Client: What surface does my nanobody cover on its target, a murein hydrolase activator EnvC family protein from Brevundimonas sp.?

Target sequence: LTPPIDGAPSQRFGRGSTGWRWRADRAEARAPASGRVAFAGPLSGWGQVVILDLGPGWRAVVSGLDEAAVETGDRVADGQVLGRSGADGEIAFELRRDERPIDPAPWLR

Starting nanobody: DVQLQASGGGSVQAGGSLRLSCVASQNLGIFTQVGWYRQVPGSQRERVALIVADVKFYAGSVEGRFTISRDNAKNSIYLQMNNLKPEDSAVYYCRAERSREYWGQGTQVTVSS

Backbone model:
């Protein structure tokens, strides 16, 4: 998997966090792997959210986007832009296995 | 045609727990979103907890206290509510969505201080 945001995250998995977070100012967020967009749209309190289906039991969640660049049902390539953060935004990335958030670090490059 | 039947509400003192259930008349696996909303009289319904594409989301006000789950074998969606507060008092509605949305009839939760 490829991190959706370049650079060091502001917060990593654990200690009350279900994923990694980046402070991001108008930054593009990219798909961590190829897959299908299982959901793209606003969720109140979460901003724009993109959920990728990466195979049976695997989901990637990219949230906090100001604007999504993909729609539910789209297929995406590894590294494809999913959307962009707003000014002084925060992008979150969660890796889910069988509905459970897990530490993405072992799978990130 | 899908029917949702919500249950499990009631009265409890602050700090207490309740578990809400919602039973669907059809296979839950067909829905892209399922979840719980709540409404206080005079306000709009607000999202409490959702399962979207097998991912769980919670409103900030309930994070860490409420747990949504689903049991496809029983066609049921649950909301475990712990450490309840008076501000959690509301009518709780389950919702399921595929091409259109379906709502349960609501179940009242009352938390007294």
């Amino acid at each position: 998997l490829t991190p959706p945001i370049d650079g060091a995250p502001s917060q990593r998995f654990g200690r009350g966090s279900t994923g990694w977070r980046w402070r991001a100012d108008r930054a593009e967020a990219r798909a961590p792997a190829s897959g299908r967009v299982a959901f793209a749209g606003p969720l109140s309190g979460w901003g724009q959210v993109v959920i990728l289906d990466l195979g049976p039991g695997w989901r990637a969640v990219v949230s906090g986007l100001d604007e999504a660049a993909v729609e539910t049902g789209d297929r995406v390539a590894d590294g494809q832009v999913l959307g962009r953060s707003g000014a002084d935004g925060e992008i979150a990335f969660e890796l889910r296995r069988d509905e459970r958030p897990i530490d993405p670090a072992p799978w990130l490059r | 045609d899908v029917q949702l039947q919500a249950s499990g509400g009631g009265s409890v003192q602050a700090g207490g727990s309740l578990r809400l259930s919602c039973v669907a008349s059809q296979n839950l696996g067909i829905f892209t979103q399922v979840g719980w909303y709540r409404q206080v009289p005079g306000s709009q319904r607000e999202r409490v907890a959702l399962i979207v594409a097998d991912v769980k989301f919670y409103a900030g006000s309930v994070e860490g206290r409420f747990t949504i789950s689903r049991d496809n074998a029983k066609n049921s969606i649950y909301l475990q509510m712990n450490n309840l507060k008076p501000e959690d008092s509301a009518v709780y509605y389950c919702r399921a969505e595929r091409s259109r949305e379906y709502w349960g009839q609501g179940t009242q939760v009352t938390v007294s201080s």

Consultant: It covers a largely hydrophobic patch of strands bordered by charged residues. The structures and outcomes here all come from computation, not measurement. Numbering is sequential along each chain, not an antibody scheme.

CDR2 makes most of the starting contacts. Binder Val55 and Phe57 share target Ile51 and Val61, while binder Asp54 forms a salt bridge with target Arg59. Each candidate is compared with the incumbent, the best design so far.

Client: Describe the change in affinity from p.Ala53Glu.

Consultant: Predicted affinity falls. In CDR2, Ala53 rests against target Ile51 and hydrogen-bonds through its backbone to target Arg59. With glutamate, no reliable pose emerges, perhaps because a longer side chain fits poorly there.

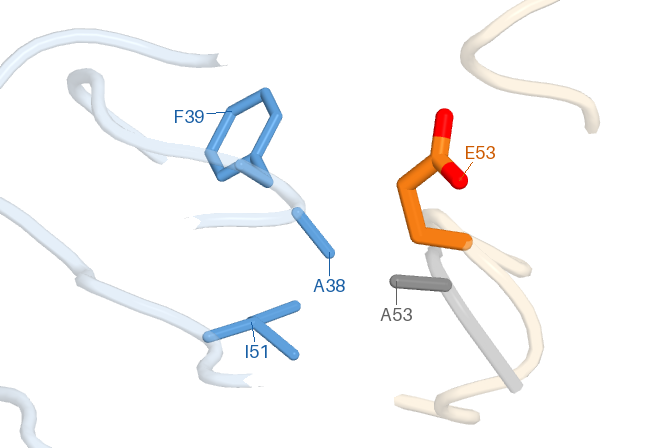
Binder p.Ala53Glu beside target Ala38, Phe39 and Ile51, with the old side chain gray, the new one orange and target residues blue. Each close-up shows one of several predicted models, with close polar atoms joined by dashes; only those that persist from model to model count as bonds in the text.

Client: Does binding get worse or better with p.Lys56His/p.Phe57Tyr?

Consultant: Worse, the predictions suggest. Lys56 makes a backbone hydrogen bond to target Arg96, and Phe57 lies among target Leu43, Trp46, Val49, Ile51 and Val61. The candidate has no dependable placement. A hydroxyl may be unwelcome in such greasy surroundings, though histidine could also be responsible.

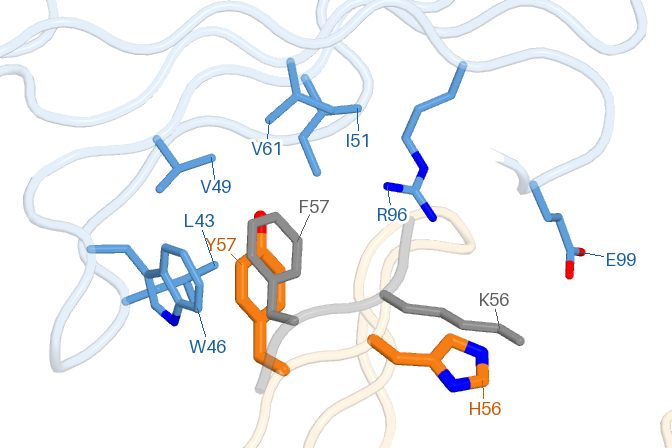
Binder p.Lys56His/p.Phe57Tyr near target Leu43, Trp46, Val61 and Arg96.

Client: Is p.Leu50Ile/p.Val55Trp likely to be harmful?

Consultant: Yes, it is predicted to be. Leu50, in CDR2, only grazes target Leu43, whereas Val55 nestles among target Ile51, Arg59, Val61 and Arg96. Tryptophan may overfill that space, but the resulting pose is uncertain and the two effects cannot be separated.

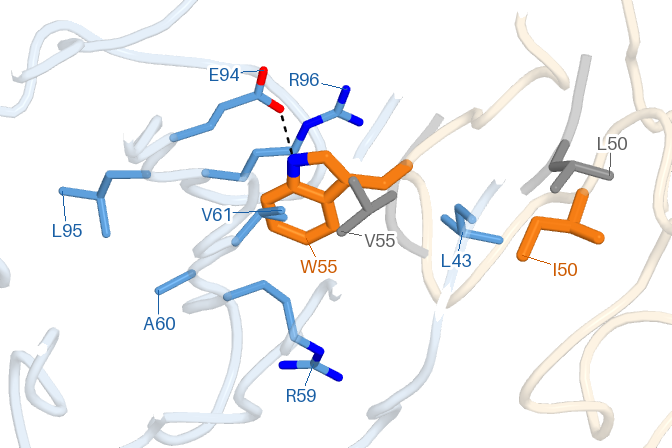
Binder p.Leu50Ile/p.Val55Trp near target Leu43, Arg59, Val61 and Arg96.

Client: Evaluate the effect of p.Tyr58Asp on affinity.

Consultant: There is no discernible predicted effect. Tyrosine and aspartate both just brush target Trp46, which gains a contact with binder framework Arg47. The tyrosine ring seems to contribute little, and the starting design stays the incumbent.

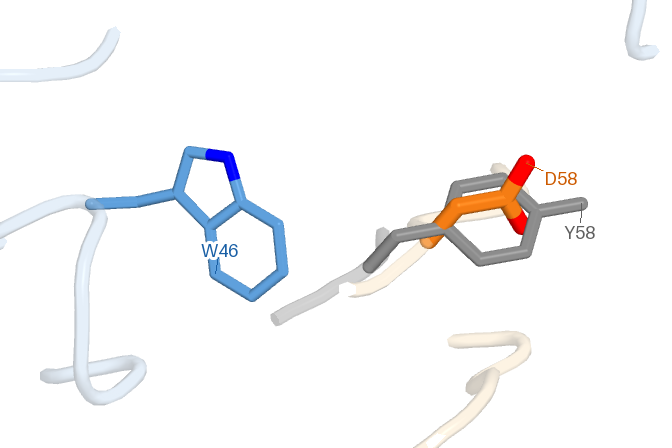
Binder p.Tyr58Asp beside target Trp46.

Client: Say whether p.Ala53Glu/p.Tyr58Val hurts or helps.

Consultant: It hurts predicted binding. Neither Ala53's contacts nor Tyr58's light touch on target Trp46 can be followed into a credible pose. Glutamate already has this effect alone, so we learn little about valine.

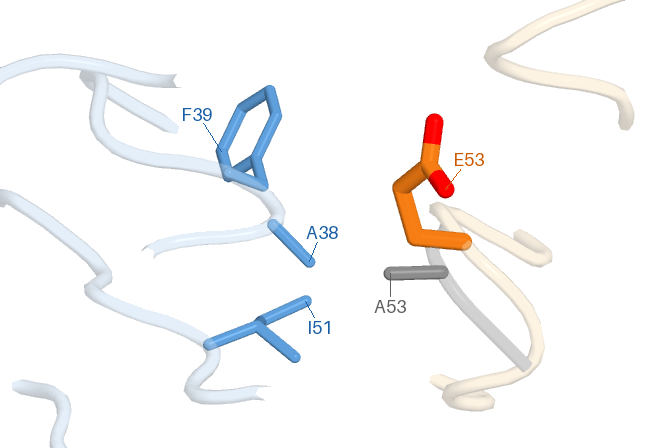
Binder p.Ala53Glu beside target Ala38, Phe39 and Ile51.

Client: How does affinity change with p.Leu50Arg/p.Tyr58Glu?

Consultant: Predicted affinity drops, and the placement becomes unreliable. Both original residues sit at the fringe, by target Leu43 and Trp46 respectively. Since position 58 tolerates aspartate, I suspect arginine's charge beside a hydrophobic surface, though it is not tested alone.

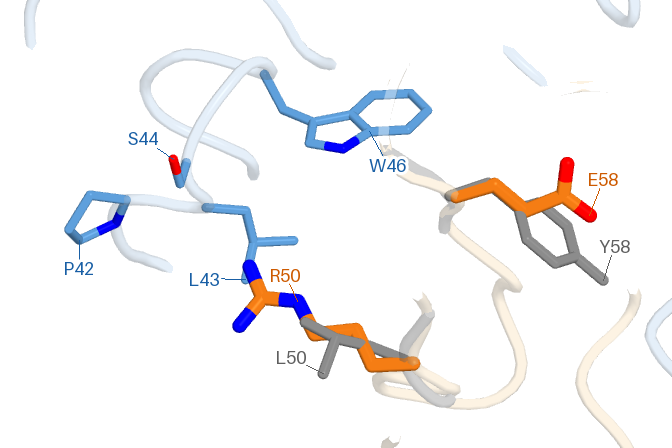
Binder p.Leu50Arg/p.Tyr58Glu laid onto the earlier design's pose, near target Pro42, Leu43, Ser44 and Trp46.

Client: Is binding worse or better with p.Phe57Leu/p.Tyr58Val?

Consultant: Far better, as modelled, and this becomes the incumbent. Leu57 keeps target Leu43 and Trp46 but gives up Val49, Ile51 and Val61. Val58 gains a backbone hydrogen bond to target Trp46. Binder Arg47 and Leu50 now reach target Phe39, and Arg47 hydrogen-bonds to the backbone of target Pro42, while binder Val52 and Ala53 leave target Ile51.

The smaller side chains may let CDR2 settle more favorably, though neither can take sole credit.

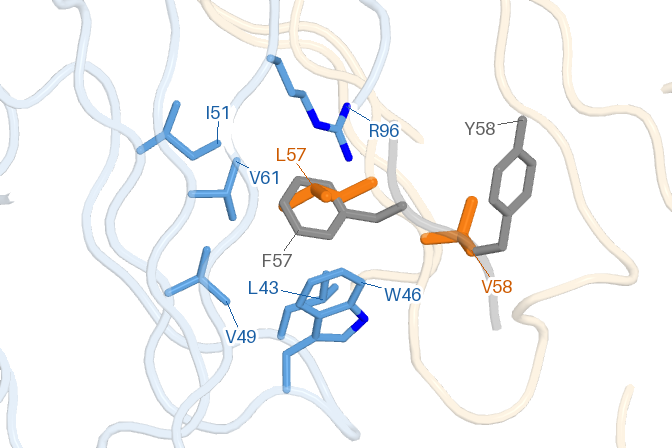
Binder p.Phe57Leu/p.Tyr58Val near target Leu43, Trp46, Val49 and Ile51.

Client: Is p.Ala53Arg/p.Leu57Phe likely to harm binding?

Consultant: Yes, severely, by prediction, and no convincing pose remains. Ala53 now lies against target Arg59, so arginine would add bulk and like charge there. Restoring phenylalanine may also disturb the fit Leu57 has with target Leu43 and Trp46.

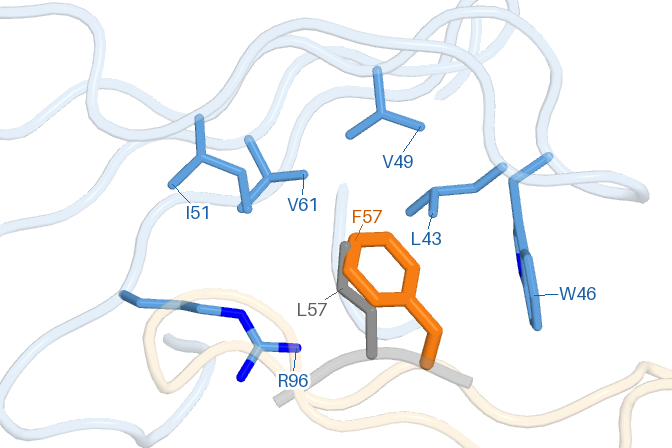
Binder p.Leu57Phe near target Leu43, Trp46, Val49 and Ile51.

Client: What does p.Val55Leu/p.Val58Tyr do to affinity?

Consultant: Computed affinity decreases sharply, with no trustworthy pose. Leucine is longer than Val55 and branches differently, so it may not fit between target Ile51, Arg59, Val61 and Arg96. The returning tyrosine could also disrupt position 58's backbone bond to target Trp46.

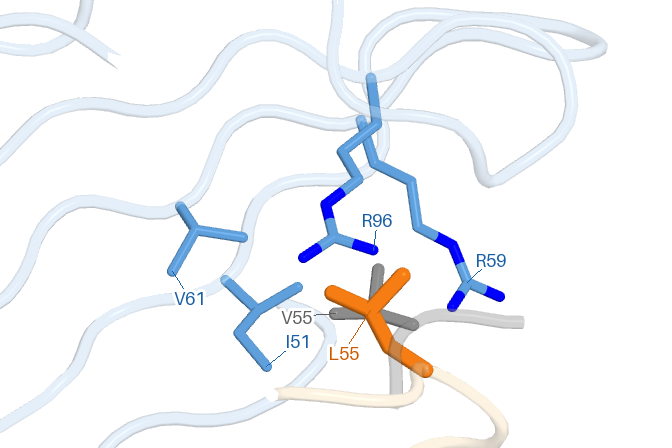
Binder p.Val55Leu among target Ile51, Arg59, Val61 and Arg96.

Client: Does p.Ala53Trp/p.Ala59Leu hurt or help?

Consultant: It hurts greatly in the prediction. Trp53 still leans on target Arg59 but loses alanine's backbone hydrogen bond. At the end of CDR2, binder Ala59 skims target Leu43, Ser44 and Trp46, whereas leucine packs against Ser44. Binder Val52 also regains target Ile51. The lost bond may outweigh that packing, though either mutation could be the cause.

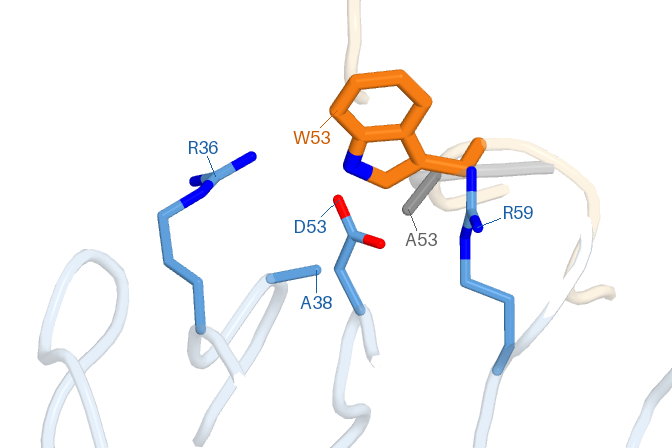
Binder p.Ala53Trp near target Arg36, Ala38, Asp53 and Arg59.

Client: Describe what happens to affinity with p.Val55Pro.

Consultant: Predicted affinity falls steeply. Valine's seat among target Ile51, Arg59, Val61 and Arg96 gives way to an uncertain pose. Proline is similar in size but constrains the backbone and lacks an amide hydrogen, so shape and loop geometry probably matter here.

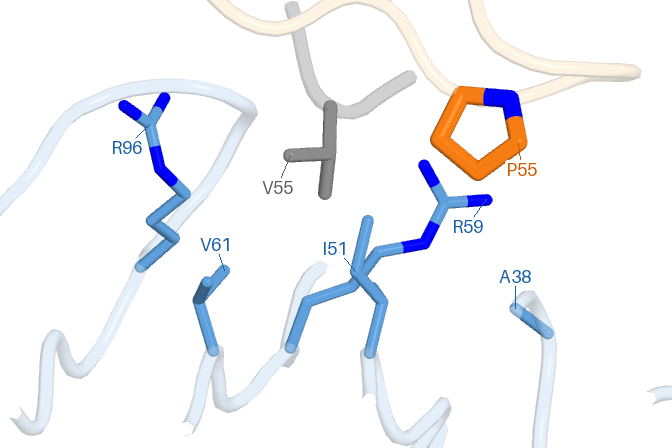
Binder p.Val55Pro near target Ile51, Arg59, Val61 and Arg96.

Client: Would p.Ala53Met/p.Leu57Tyr bind worse or better?

Consultant: Far worse, according to the prediction, which finds no settled placement. Methionine may crowd Ala53's spot against target Arg59, while tyrosine puts a larger, more polar group where Leu57 meets target Leu43 and Trp46. Either could account for it.

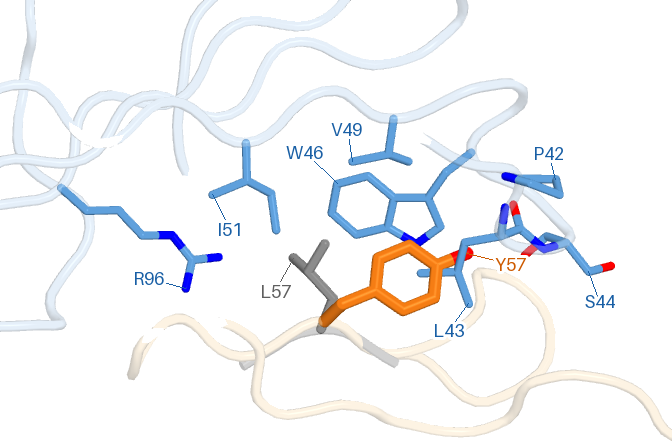
Binder p.Leu57Tyr laid onto the earlier design's pose, near target Leu43, Trp46, Val49 and Ile51.

Client: Is p.Gln33Lys/p.Asp54Asn likely to be detrimental?

Consultant: Yes, a large loss is predicted, and the pose is unresolved. Gln33, in CDR1, rests on target Phe39, and Asp54 lies against the like-charged target Glu99. Asparagine should ease that repulsion, but it could not restore the starting salt bridge to target Arg59. Lysine may also suit Phe39 poorly.

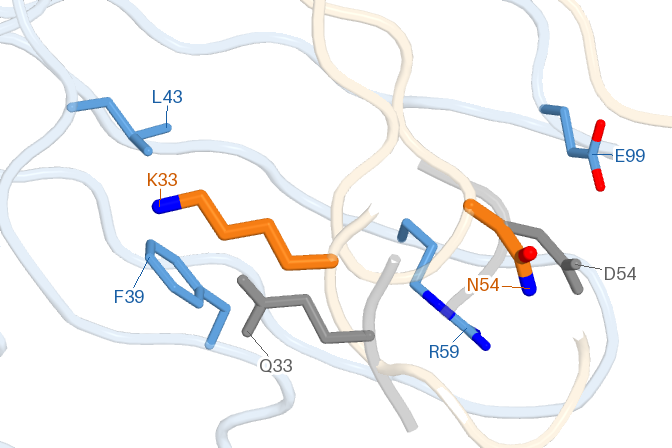
Binder p.Gln33Lys/p.Asp54Asn near target Phe39, Arg59 and Glu99.

Client: Evaluate p.Gly29Leu/p.Ala59Gln.

Consultant: Predicted affinity increases, and both mutations enter the incumbent. Binder Gln59 packs against target Leu43 and Ser44, which alanine hardly reaches. Its length and polar tip plausibly suit this boundary between a greasy residue and a polar loop. Position 29, in CDR1, has no consistent target contact before or after, but an indirect contribution remains possible.

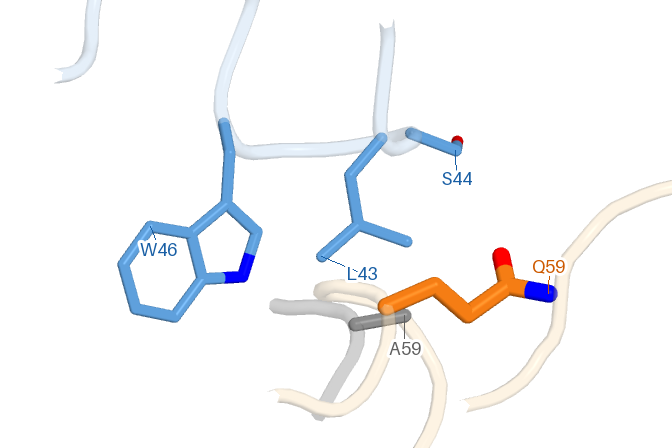
Binder p.Ala59Gln beside target Leu43, Ser44 and Trp46.

Client: Say whether p.Val52Ile/p.Asp54Ser helps or hurts.

Consultant: It hurts modelled binding badly. Val52 contacts target Ala38 and Phe39, but isoleucine keeps only Phe39. Ser54 still touches target Glu99, without the charge conflict. The binder shifts and makes new contacts with target Ala38, Leu43 and Trp46, but its Gln33 and Arg47 leave Phe39, and Arg47 loses its bond to target Pro42. Weaker coverage of Phe39 may be the cost, whichever mutation drives it.

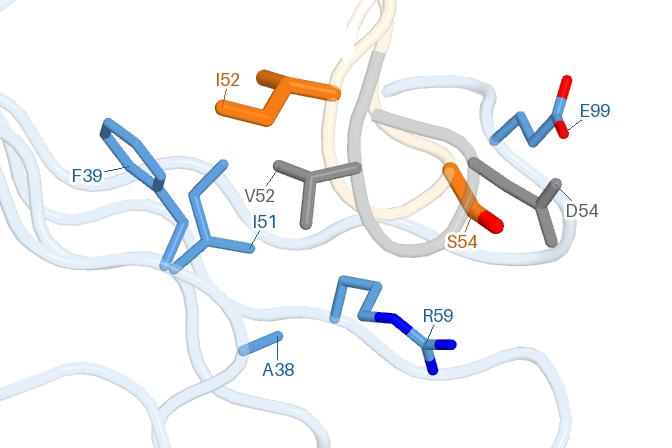
Binder p.Val52Ile/p.Asp54Ser near target Ala38, Phe39, Arg59 and Glu99.

Client: What change in affinity comes with p.Leu50Met?

Consultant: Predicted affinity rises, making this the incumbent. Like leucine, methionine lies against target Phe39, and binder Arg47's hydrogen bond to the target Pro42 backbone disappears. The contacts alone do not explain the gain, though a flexible, sulfur-containing side chain may fit the aromatic ring better.

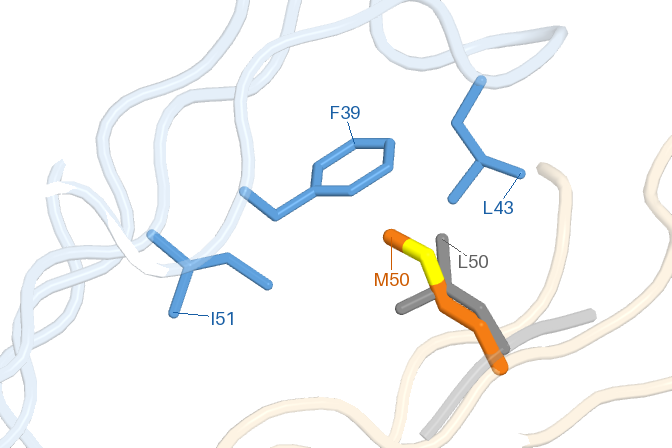
Binder p.Leu50Met near target Phe39, Leu43 and Ile51.

Client: Which design is best overall?

Consultant: The one carrying p.Gly29Leu/p.Leu50Met/p.Phe57Leu/p.Tyr58Val/p.Ala59Gln. It is predicted to bind far better than the start, with a confidently modelled interface.

Final nanobody: DVQLQASGGGSVQAGGSLRLSCVASQNLLIFTQVGWYRQVPGSQRERVAMIVADVKLVQGSVEGRFTISRDNAKNSIYLQMNNLKPEDSAVYYCRAERSREYWGQGTQVTVSS

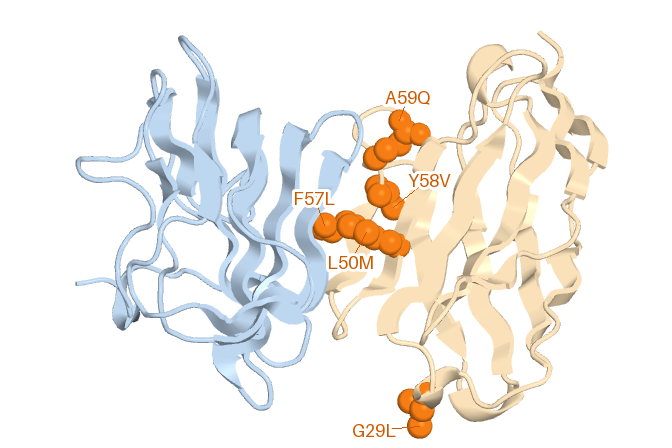
The final complex, with the target pale blue, the binder pale orange and side chains that differ from the start as orange spheres.

Client: So what does this target want from a binder?

Consultant: The predictions favor a CDR2 of modestly sized, mostly hydrophobic side chains. Binder Met50 and Val52 cover target Phe39, helped by framework Arg47. Val55 fits among target Ile51, Arg59, Val61 and Arg96, and Leu57 meets target Leu43 and Trp46. The longer, polar Gln59 reaches target Leu43 and Ser44.

They also favor backbone hydrogen bonds, from binder Ala53 to target Arg59, Val58 to target Trp46, and Gly60 to target Ser44. Binder Asp54 is worth keeping, since it pairs with target Arg59 in the final model despite nearby Glu99.

The clearest things to avoid are glutamate at binder position 53 and proline at 55. On weaker evidence from paired mutations, the predictions also disfavor other large residues at those positions, arginine at 50, removing the charge at 54, and aromatic rings at 57.